Biochemist: The target is a VRR-NUC domain-containing protein.

Target sequence: MLEKHVENYLKILVEQSGGYCLKFVSPGTRGVPDRIILSPRGIFFVELKRPKGGRLSPQQKRWQKKFEDLGLKIHVLKNQEEVLTFVERYLT

Starting minibinder sequence: NKKEKEEKLFKRVSKFLEKLVSLFEKGGIDSLAGLLFYNGSRQLVESGDAEGIARLLNSMAKIAGIKNAEEFLKKLEEKYKDKIEKFEEEQ

Computed backbone of the complex, before any changes:
């Protein structure tokens, strides 16, 4: 429930900035980020976590390493305040 | 012109995605580039957004250090050509 509210907030703000908030699905691979953000300012990757107790799994940590090796960041966002900060800093 | 180029790119991506659907569902697309392409382009093709497709491919080309969207798409098509052919033969 709370994660869905954060997800919807992210989507709304991304779309208002002229971007796309796209779902990231991989049937054969686990731990990929939840979202691809495609915007006029660039492409970004987001992992949505619950405000409390949300830790990266071993598979998510491996993907974070793969992204870092390419100079890419996976943004971990836990609540609406972090979503707003992310959007203001990176998408505007 | 830009619109014509974007429309050609959209059609090429749409055809390529049709060949990738079954391979994706079976877990045959497991590289970062392939997963980004499939996930991003599928959703944009479904919405009919040629500008979005061009933006996605240009962003991916930049990440990969490839000159432009068309060259990136060409390399991706070449990478999956054999896998698609083998998968289709097994069907």
């Amino acid at each position: 429930m709370l994660e869905k509210h954060v997800e919807n907030y992210l989507k709304i703000l991304v779309e208002q900035s002229g971007g796309y908030c796209l779902k990231f699905v991989s049937p054969g691979t686990r731990g990929v980020p939840d979202r691809i953000i495609l915007s006029p300012r660039g492409i970004f990757f987001v992992e949505l976590k619950r405000p409390k107790g949300g830790r990266l799994s071993p598979q998510q940590k491996r993907w974070q390493k793969k992204f870092e090796d390419l100079g890419l960041k996976i943004h971990v966002l836990k609540n609406q305040e972090e979503v707003l900060t992310f959007v203001e800093r990176y998408l505007t | 012109n830009k619109k014509e180029k974007e429309e050609k790119l959209f059609k090429r991506v749409s055809k390529f995605l049709e060949k990738l659907v079954s391979l994706f569902e079976k877990g045959g697309i497991d590289s970062l580039a392939g997963l980004l392409f499939y996930n991003g382009s599928r959703q944009l093709v479904e919405s009919g957004d040629a500008e979005g497709i061009a933006r996605l491919l240009n962003s991916m080309a930049k990440i990969a250090g490839i000159k432009n969207a068309e060259e990136f798409l060409k390399k991706l098509e070449e990478k999956y050509k054999d896998k698609i052919e083998k998968f289709e033969e097994e069907q």

All structures and binding outcomes here are computed predictions, not laboratory measurements.

What does G52W do to the binder?

Structural biologist: G52, in the binder's third helix, only grazes target Y20 and L38. The mutant ranks worse, so the starting sequence remains the working design. No reliable pose emerges, but tryptophan may simply be too large where glycine lets the helix lie close to the target.

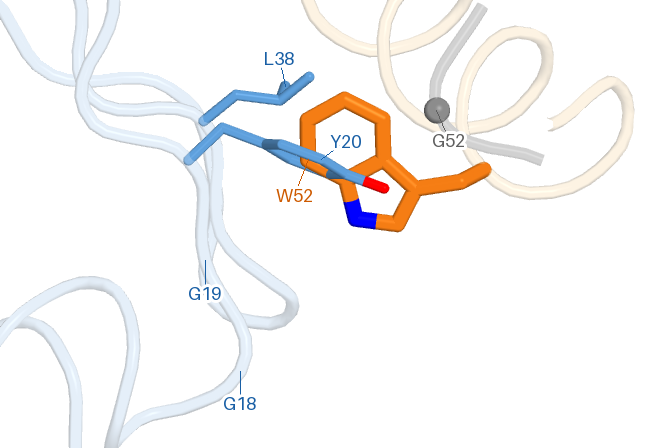
G52W overlaid on the earlier pose near target Y20 and L38, with the old residue gray, the new one orange and target residues blue. Dashes in these pictures mark polar contacts in a single prediction; the text counts only contacts that most of the models share.

Biochemist: How about F24S/I63V?

Structural biologist: Binder F24, in helix 1, rests against target V25 and P27, while I63, in helix 3, meets target I43 and L72. This mutant is a poorer predicted binder. Its placement is uncertain. Both mutations remove nonpolar surface, which could loosen the packing, but their effects cannot be separated.

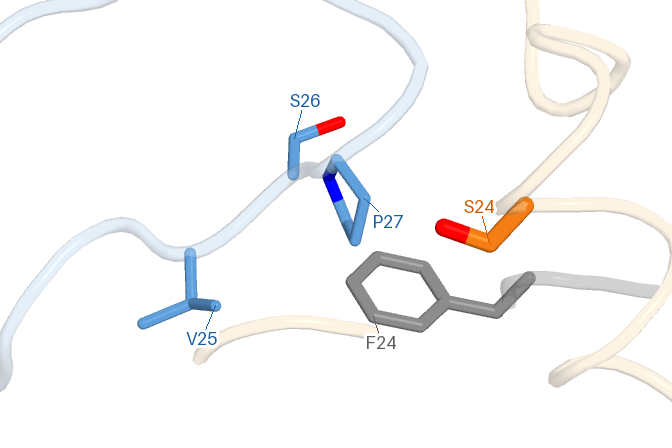
Binder F24S beside target V25, S26 and P27.

Biochemist: What happens with Q43M?

Structural biologist: Q43, in binder helix 2, lies against target L22 and hydrogen-bonds to the backbone of target K23. The mutation is predicted to destabilize the complex. There is no dependable model of the new contacts. Methionine has similar reach but lacks the amide, so glutamine's polar tip may suit this spot better.

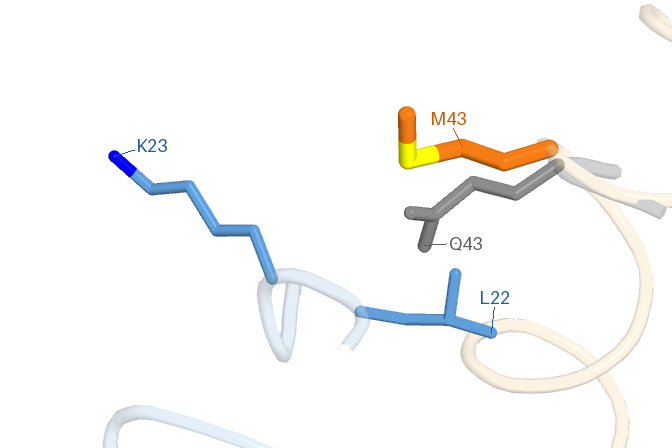
Binder Q43M beside target L22 and K23.

Biochemist: And L35W, in the same helix?

Structural biologist: Binder L35 nestles among target F24, S26 and W63. Tryptophan there underperforms in silico. The binder cannot be placed with confidence, though a plausible reading is that a rigid double ring fits poorly in a space that accommodates leucine.

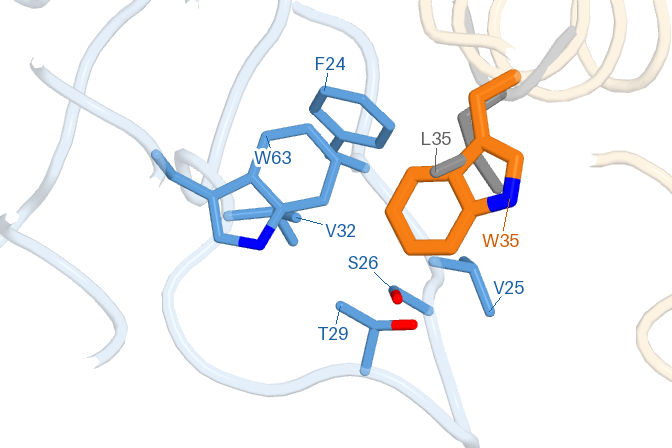
Binder L35W among target F24, S26, T29 and W63.

Biochemist: How does L36F/G52F fare?

Structural biologist: Binder L36, in helix 2, sits on a hydrophobic patch of target F24, I36 and F45, and binder G52 skims target Y20 and L38. The pair is predicted to bind worse. No trustworthy pose results. Either added ring might crowd the interface, and at position 52 that would agree with the tryptophan result.

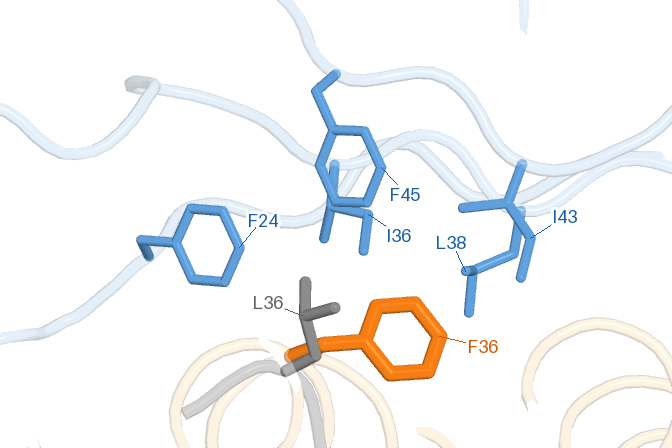
Binder L36F facing target F24, I36 and F45.

Biochemist: What about D49Y/A64F?

Structural biologist: D49, in a binder loop, touches target Y20 and hydrogen-bonds to it. A64, in helix 3, has no consistent contact with the target. This mutant ranks far better and becomes the working design.

Y49 lies against target Y20 without the hydrogen bond, and F64 reaches target L70. Elsewhere, binder N39 adds hydrogen bonding to target S26, and binder L44 meets target L22. Binder F24 loses target V25 and P27, and binder L35 loses target S26. Broader hydrophobic coverage may explain the gain, although neither mutation is tested alone.

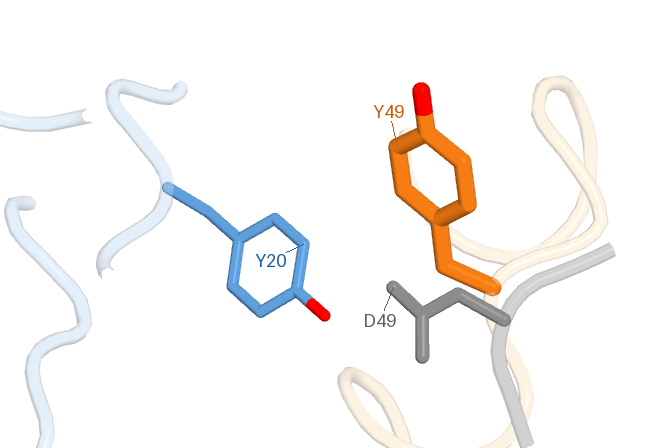
Binder D49Y next to target Y20.

Biochemist: On that background, what does S31V/N39L do?

Structural biologist: Binder loop residue S31 brushes target W63. N39, in helix 2, contacts target F24 and hydrogen-bonds to the backbone of target V25 and S26, as well as the S26 side chain. The mutant is a far poorer predicted binder. Its pose is unresolved, but leucine's side chain cannot form those bonds, so it may leave target backbone groups without a partner. S31V could contribute too.

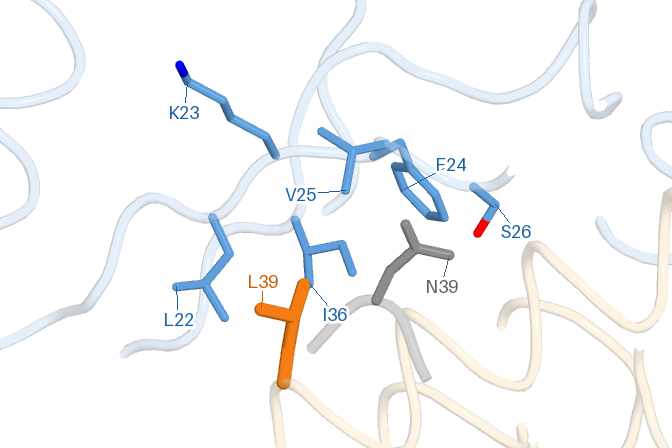
Binder N39L laid onto the earlier pose near target F24, V25 and S26.

Biochemist: And L35S/Q43V?

Structural biologist: Binder L35 now touches target F24, T29 and W63, while Q43 lies along target L22 and K23, bonding to the latter's backbone. Together the mutations are predicted to destabilize the complex greatly. Without a reliable pose I can only infer why: serine offers little to the aromatic rings, and valine has neither glutamine's reach nor its polarity.

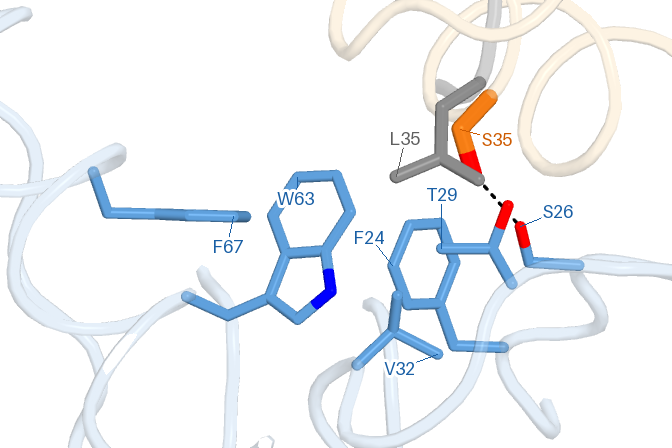
Binder L35S near target F24, T29 and W63.

Biochemist: What is the prediction for N39A/G52L?

Structural biologist: Binder N39 supplies the hydrogen bonds to target V25 and S26, and G52 lies just within reach of target Y20 and L38. The mutant ranks far worse. Its contacts are uncertain. Alanine removes the amide and leucine adds bulk in place of glycine, so either could be responsible.

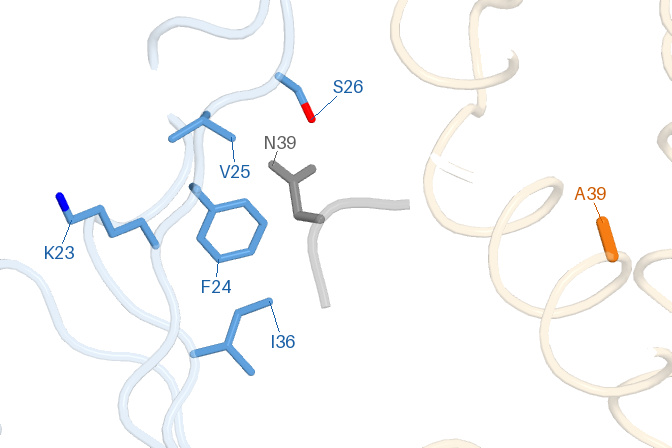
Binder N39A superimposed on the earlier pose by target F24, V25 and S26.

Biochemist: How does I29P/Q43E compare?

Structural biologist: I29, in a binder loop, makes glancing contact with target S26, Q59 and W63, and Q43 bonds to the backbone of target K23. This pair underperforms by a wide margin in silico. No convincing pose is available. Glutamate keeps glutamine's shape but brings a negative charge and no hydrogen-bond donor, while proline may distort the loop.

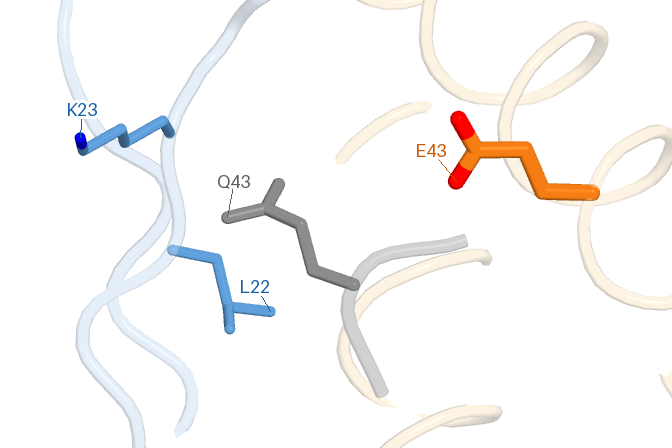
Binder Q43E overlaid on the earlier pose beside target L22 and K23.

Biochemist: What comes of E25M/S31M?

Structural biologist: Binder E25, in helix 1, lightly touches target P27, as binder S31 does target W63. The mutant is predicted to bind far worse. It has no settled pose, and such faint original contacts do not explain so large a drop.

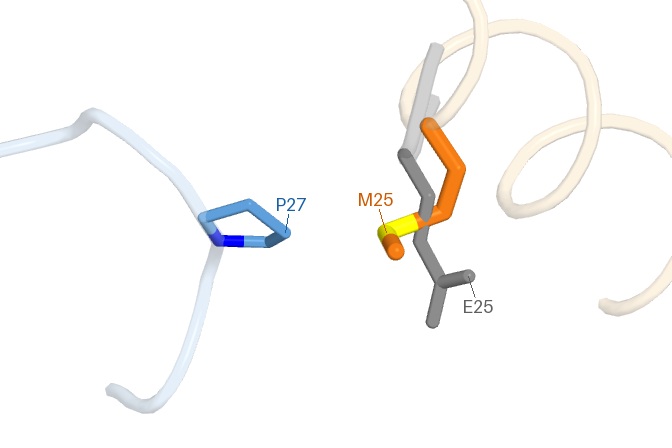
Binder E25M laid onto the earlier pose near target P27.

Biochemist: And R55G on its own?

Structural biologist: R55, in binder helix 3, stretches across target L38, S39 and P40 and hydrogen-bonds to the backbone of target G18. Glycine makes this a much poorer predicted binder. The new arrangement is uncertain, but removing the side chain presumably costs both packing and bonding, and glycine's flexibility may also weaken the helix.

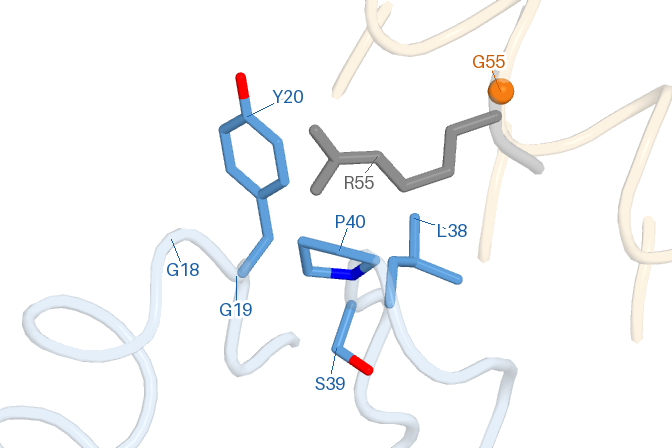
Binder R55G near target G18, L38, S39 and P40.

Biochemist: What about I29E/S31L?

Structural biologist: Both binder loop residues graze target W63, and I29 also skims target S26 and Q59. The mutant ranks far below the working design. It yields no dependable pose, and the contacts offer little explanation. These residues might matter more for the loop's own shape.

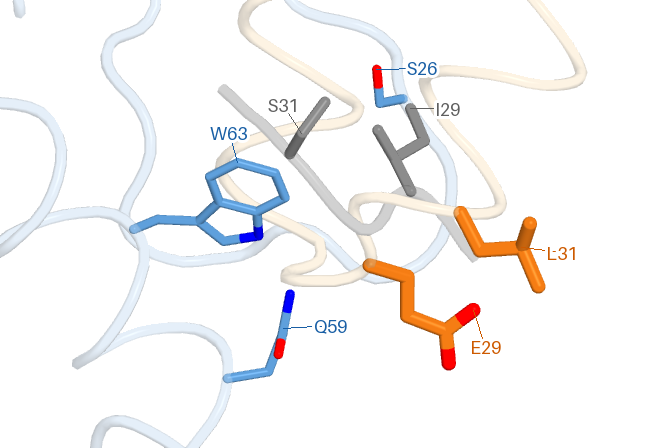
Binder I29E/S31L superimposed on the earlier pose near target S26, Q59 and W63.

Biochemist: What does L36I do?

Structural biologist: In the working design, binder L36 rests on target F24 and F45. Isoleucine outperforms it in silico, so L36I is carried forward. It touches the same target residues, and binder E51 gains a hydrogen bond to target Y20. Branching closer to the backbone may seat the helix more favorably without adding volume, though the local contacts alone do not show why.

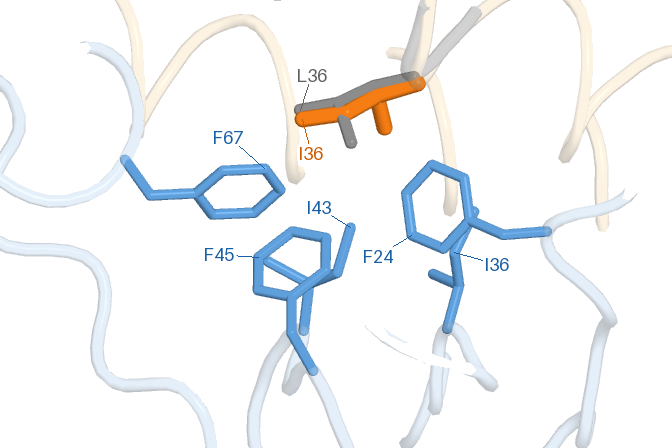
Binder L36I facing target F24, I36 and F45.

Biochemist: How about D30N/R55P?

Structural biologist: Binder loop residue D30 just reaches target K66. R55 now lies across target Y20, L38, S39 and P40, bonding to the backbone of target G18 and L38. The pair is predicted to destabilize the complex severely. Neither new residue holds a consistent target contact. Binder L32 and L35 lose target W63, and binder Q43 loses its packing against target K23, although binder L44 gains target L38. Proline probably disturbs helix 3 besides removing arginine's contacts, but D30N may share the blame.

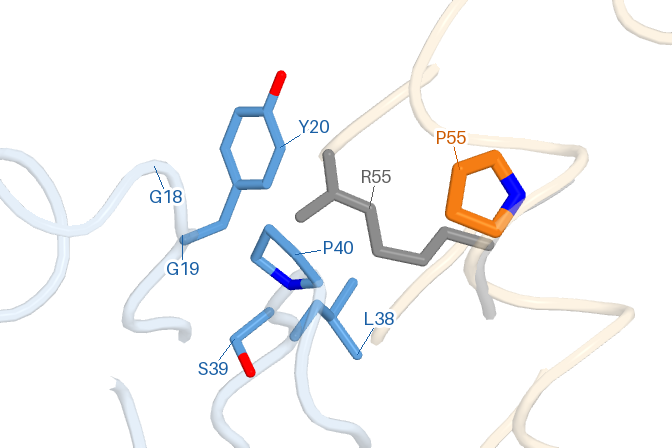
Binder R55P near target G18, Y20, L38 and P40.

Biochemist: And Q43N/L56Y?

Structural biologist: Binder Q43 still contacts target L22 and K23, with its backbone hydrogen bond, while L56, in helix 3, brushes target L38 and I43. This is a far poorer predicted binder. N43 retains only target L22, and Y56 presses against target L38 and I43. Binder L44 shifts from target L22 to L38, and the bonds from binder E51 to target Y20 and binder R55 to target G18 disappear. Asparagine may be too short, or tyrosine may push its neighbors out of position.

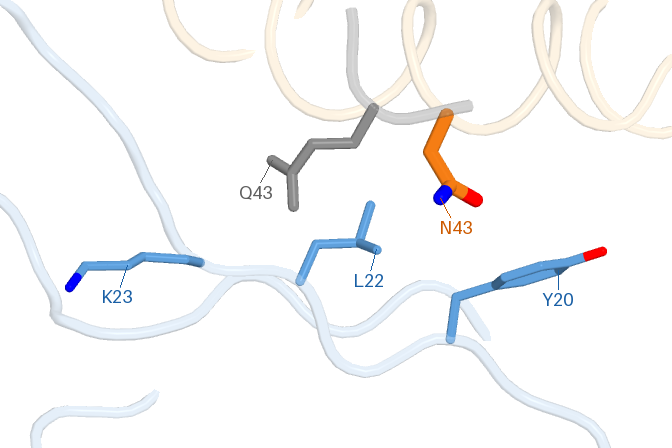
Binder Q43N beside target Y20, L22 and K23.

Biochemist: What happens with V21E/Y49D?

Structural biologist: V21, in binder helix 1, makes no lasting target contact, and Y49 leans on target Y20. The mutant is predicted to bind better and becomes the working design.

E21 also stays clear of the target, while the restored D49 hydrogen-bonds to target Y20. Binder L32, I36 and Q43 gain contact with target F24, I36 and Y20, respectively. Binder L44 loses target L22, and Q43 lets go of target K23, so that backbone bond appears dispensable here. Aspartate may suit the tyrosine hydroxyl, or E21 may help indirectly through the binder's fold.

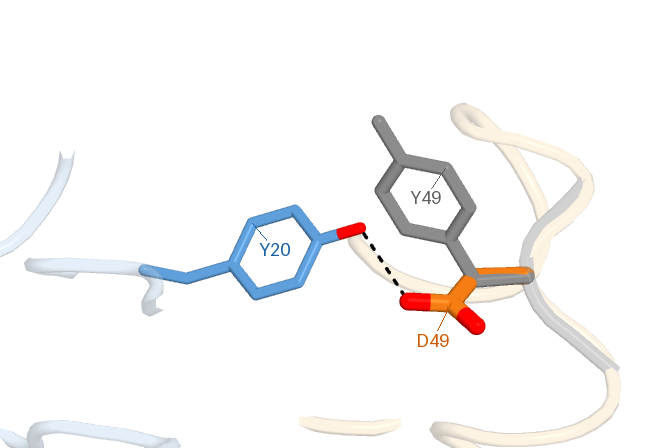
Binder Y49D beside target Y20, with the old binder laid onto the new pose.

Biochemist: How does F24S/Q43I fare?

Structural biologist: In this design, binder F24 covers target V25 and P27, and Q43 lies against target Y20 and L22. The mutant ranks worse. Binder S24 only grazes target P27, whereas binder I43 keeps glutamine's partners. Binder L32 loses target F24, and binder R55 loses target P40. The missing ring is a plausible cause, but the isoleucine cannot be ruled out.

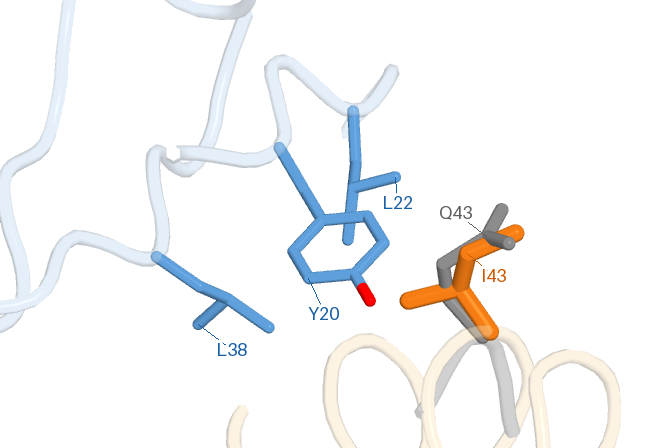
Binder Q43I near target Y20, L22 and L38.

Biochemist: Which design ranks best overall?

Structural biologist: The one carrying V21E/L36I/A64F, with position 49 back to aspartate. It is a far better predicted binder than the start, and its interface is modelled with confidence.

Its sequence: NKKEKEEKLFKRVSKFLEKLESLFEKGGIDSLAGLIFYNGSRQLVESGDAEGIARLLNSMAKIFGIKNAEEFLKKLEEKYKDKIEKFEEEQ

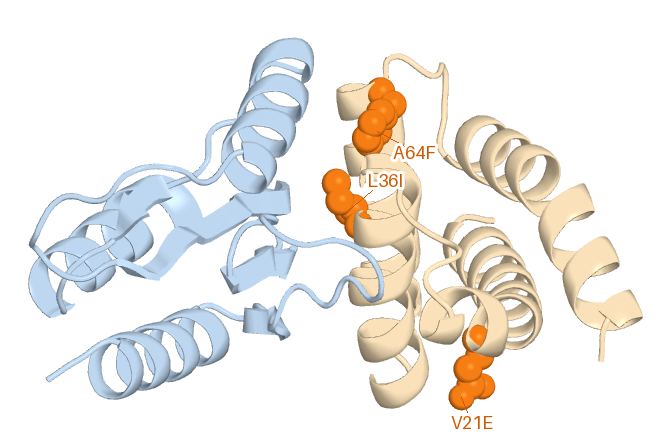
The whole final complex, with the target pale blue, the binder pale orange and the V21E/L36I/A64F side chains as orange spheres.

Biochemist: So what does this target want from a binder?

Structural biologist: The predictions favor medium-sized aliphatic side chains on helix 2. Binder L32, L35 and I36 together cover target F24, I36, F45, W63 and F67. Isoleucine is preferred to leucine at binder position 36, and leucine to tryptophan at 35. Binder F24 extends the nonpolar contact to target V25 and P27, and binder I63 and F64 extend it to target I43, L72 and L70, although F64's own contribution is never isolated.

They also favor well-placed polar groups on the binder: asparagine at 39 for the backbone of target V25, glutamine at 43 beside target Y20 and L22, aspartate at 49 to bond with target Y20, and arginine's long side chain at 55, by target P40.

They argue against bulk at binder position 52, glycine or proline at 55, and replacing N39 or Q43. Changes to the binder's loop at 29 to 31 also look risky despite its faint contacts, though there, as for N39, the evidence comes only from paired mutations.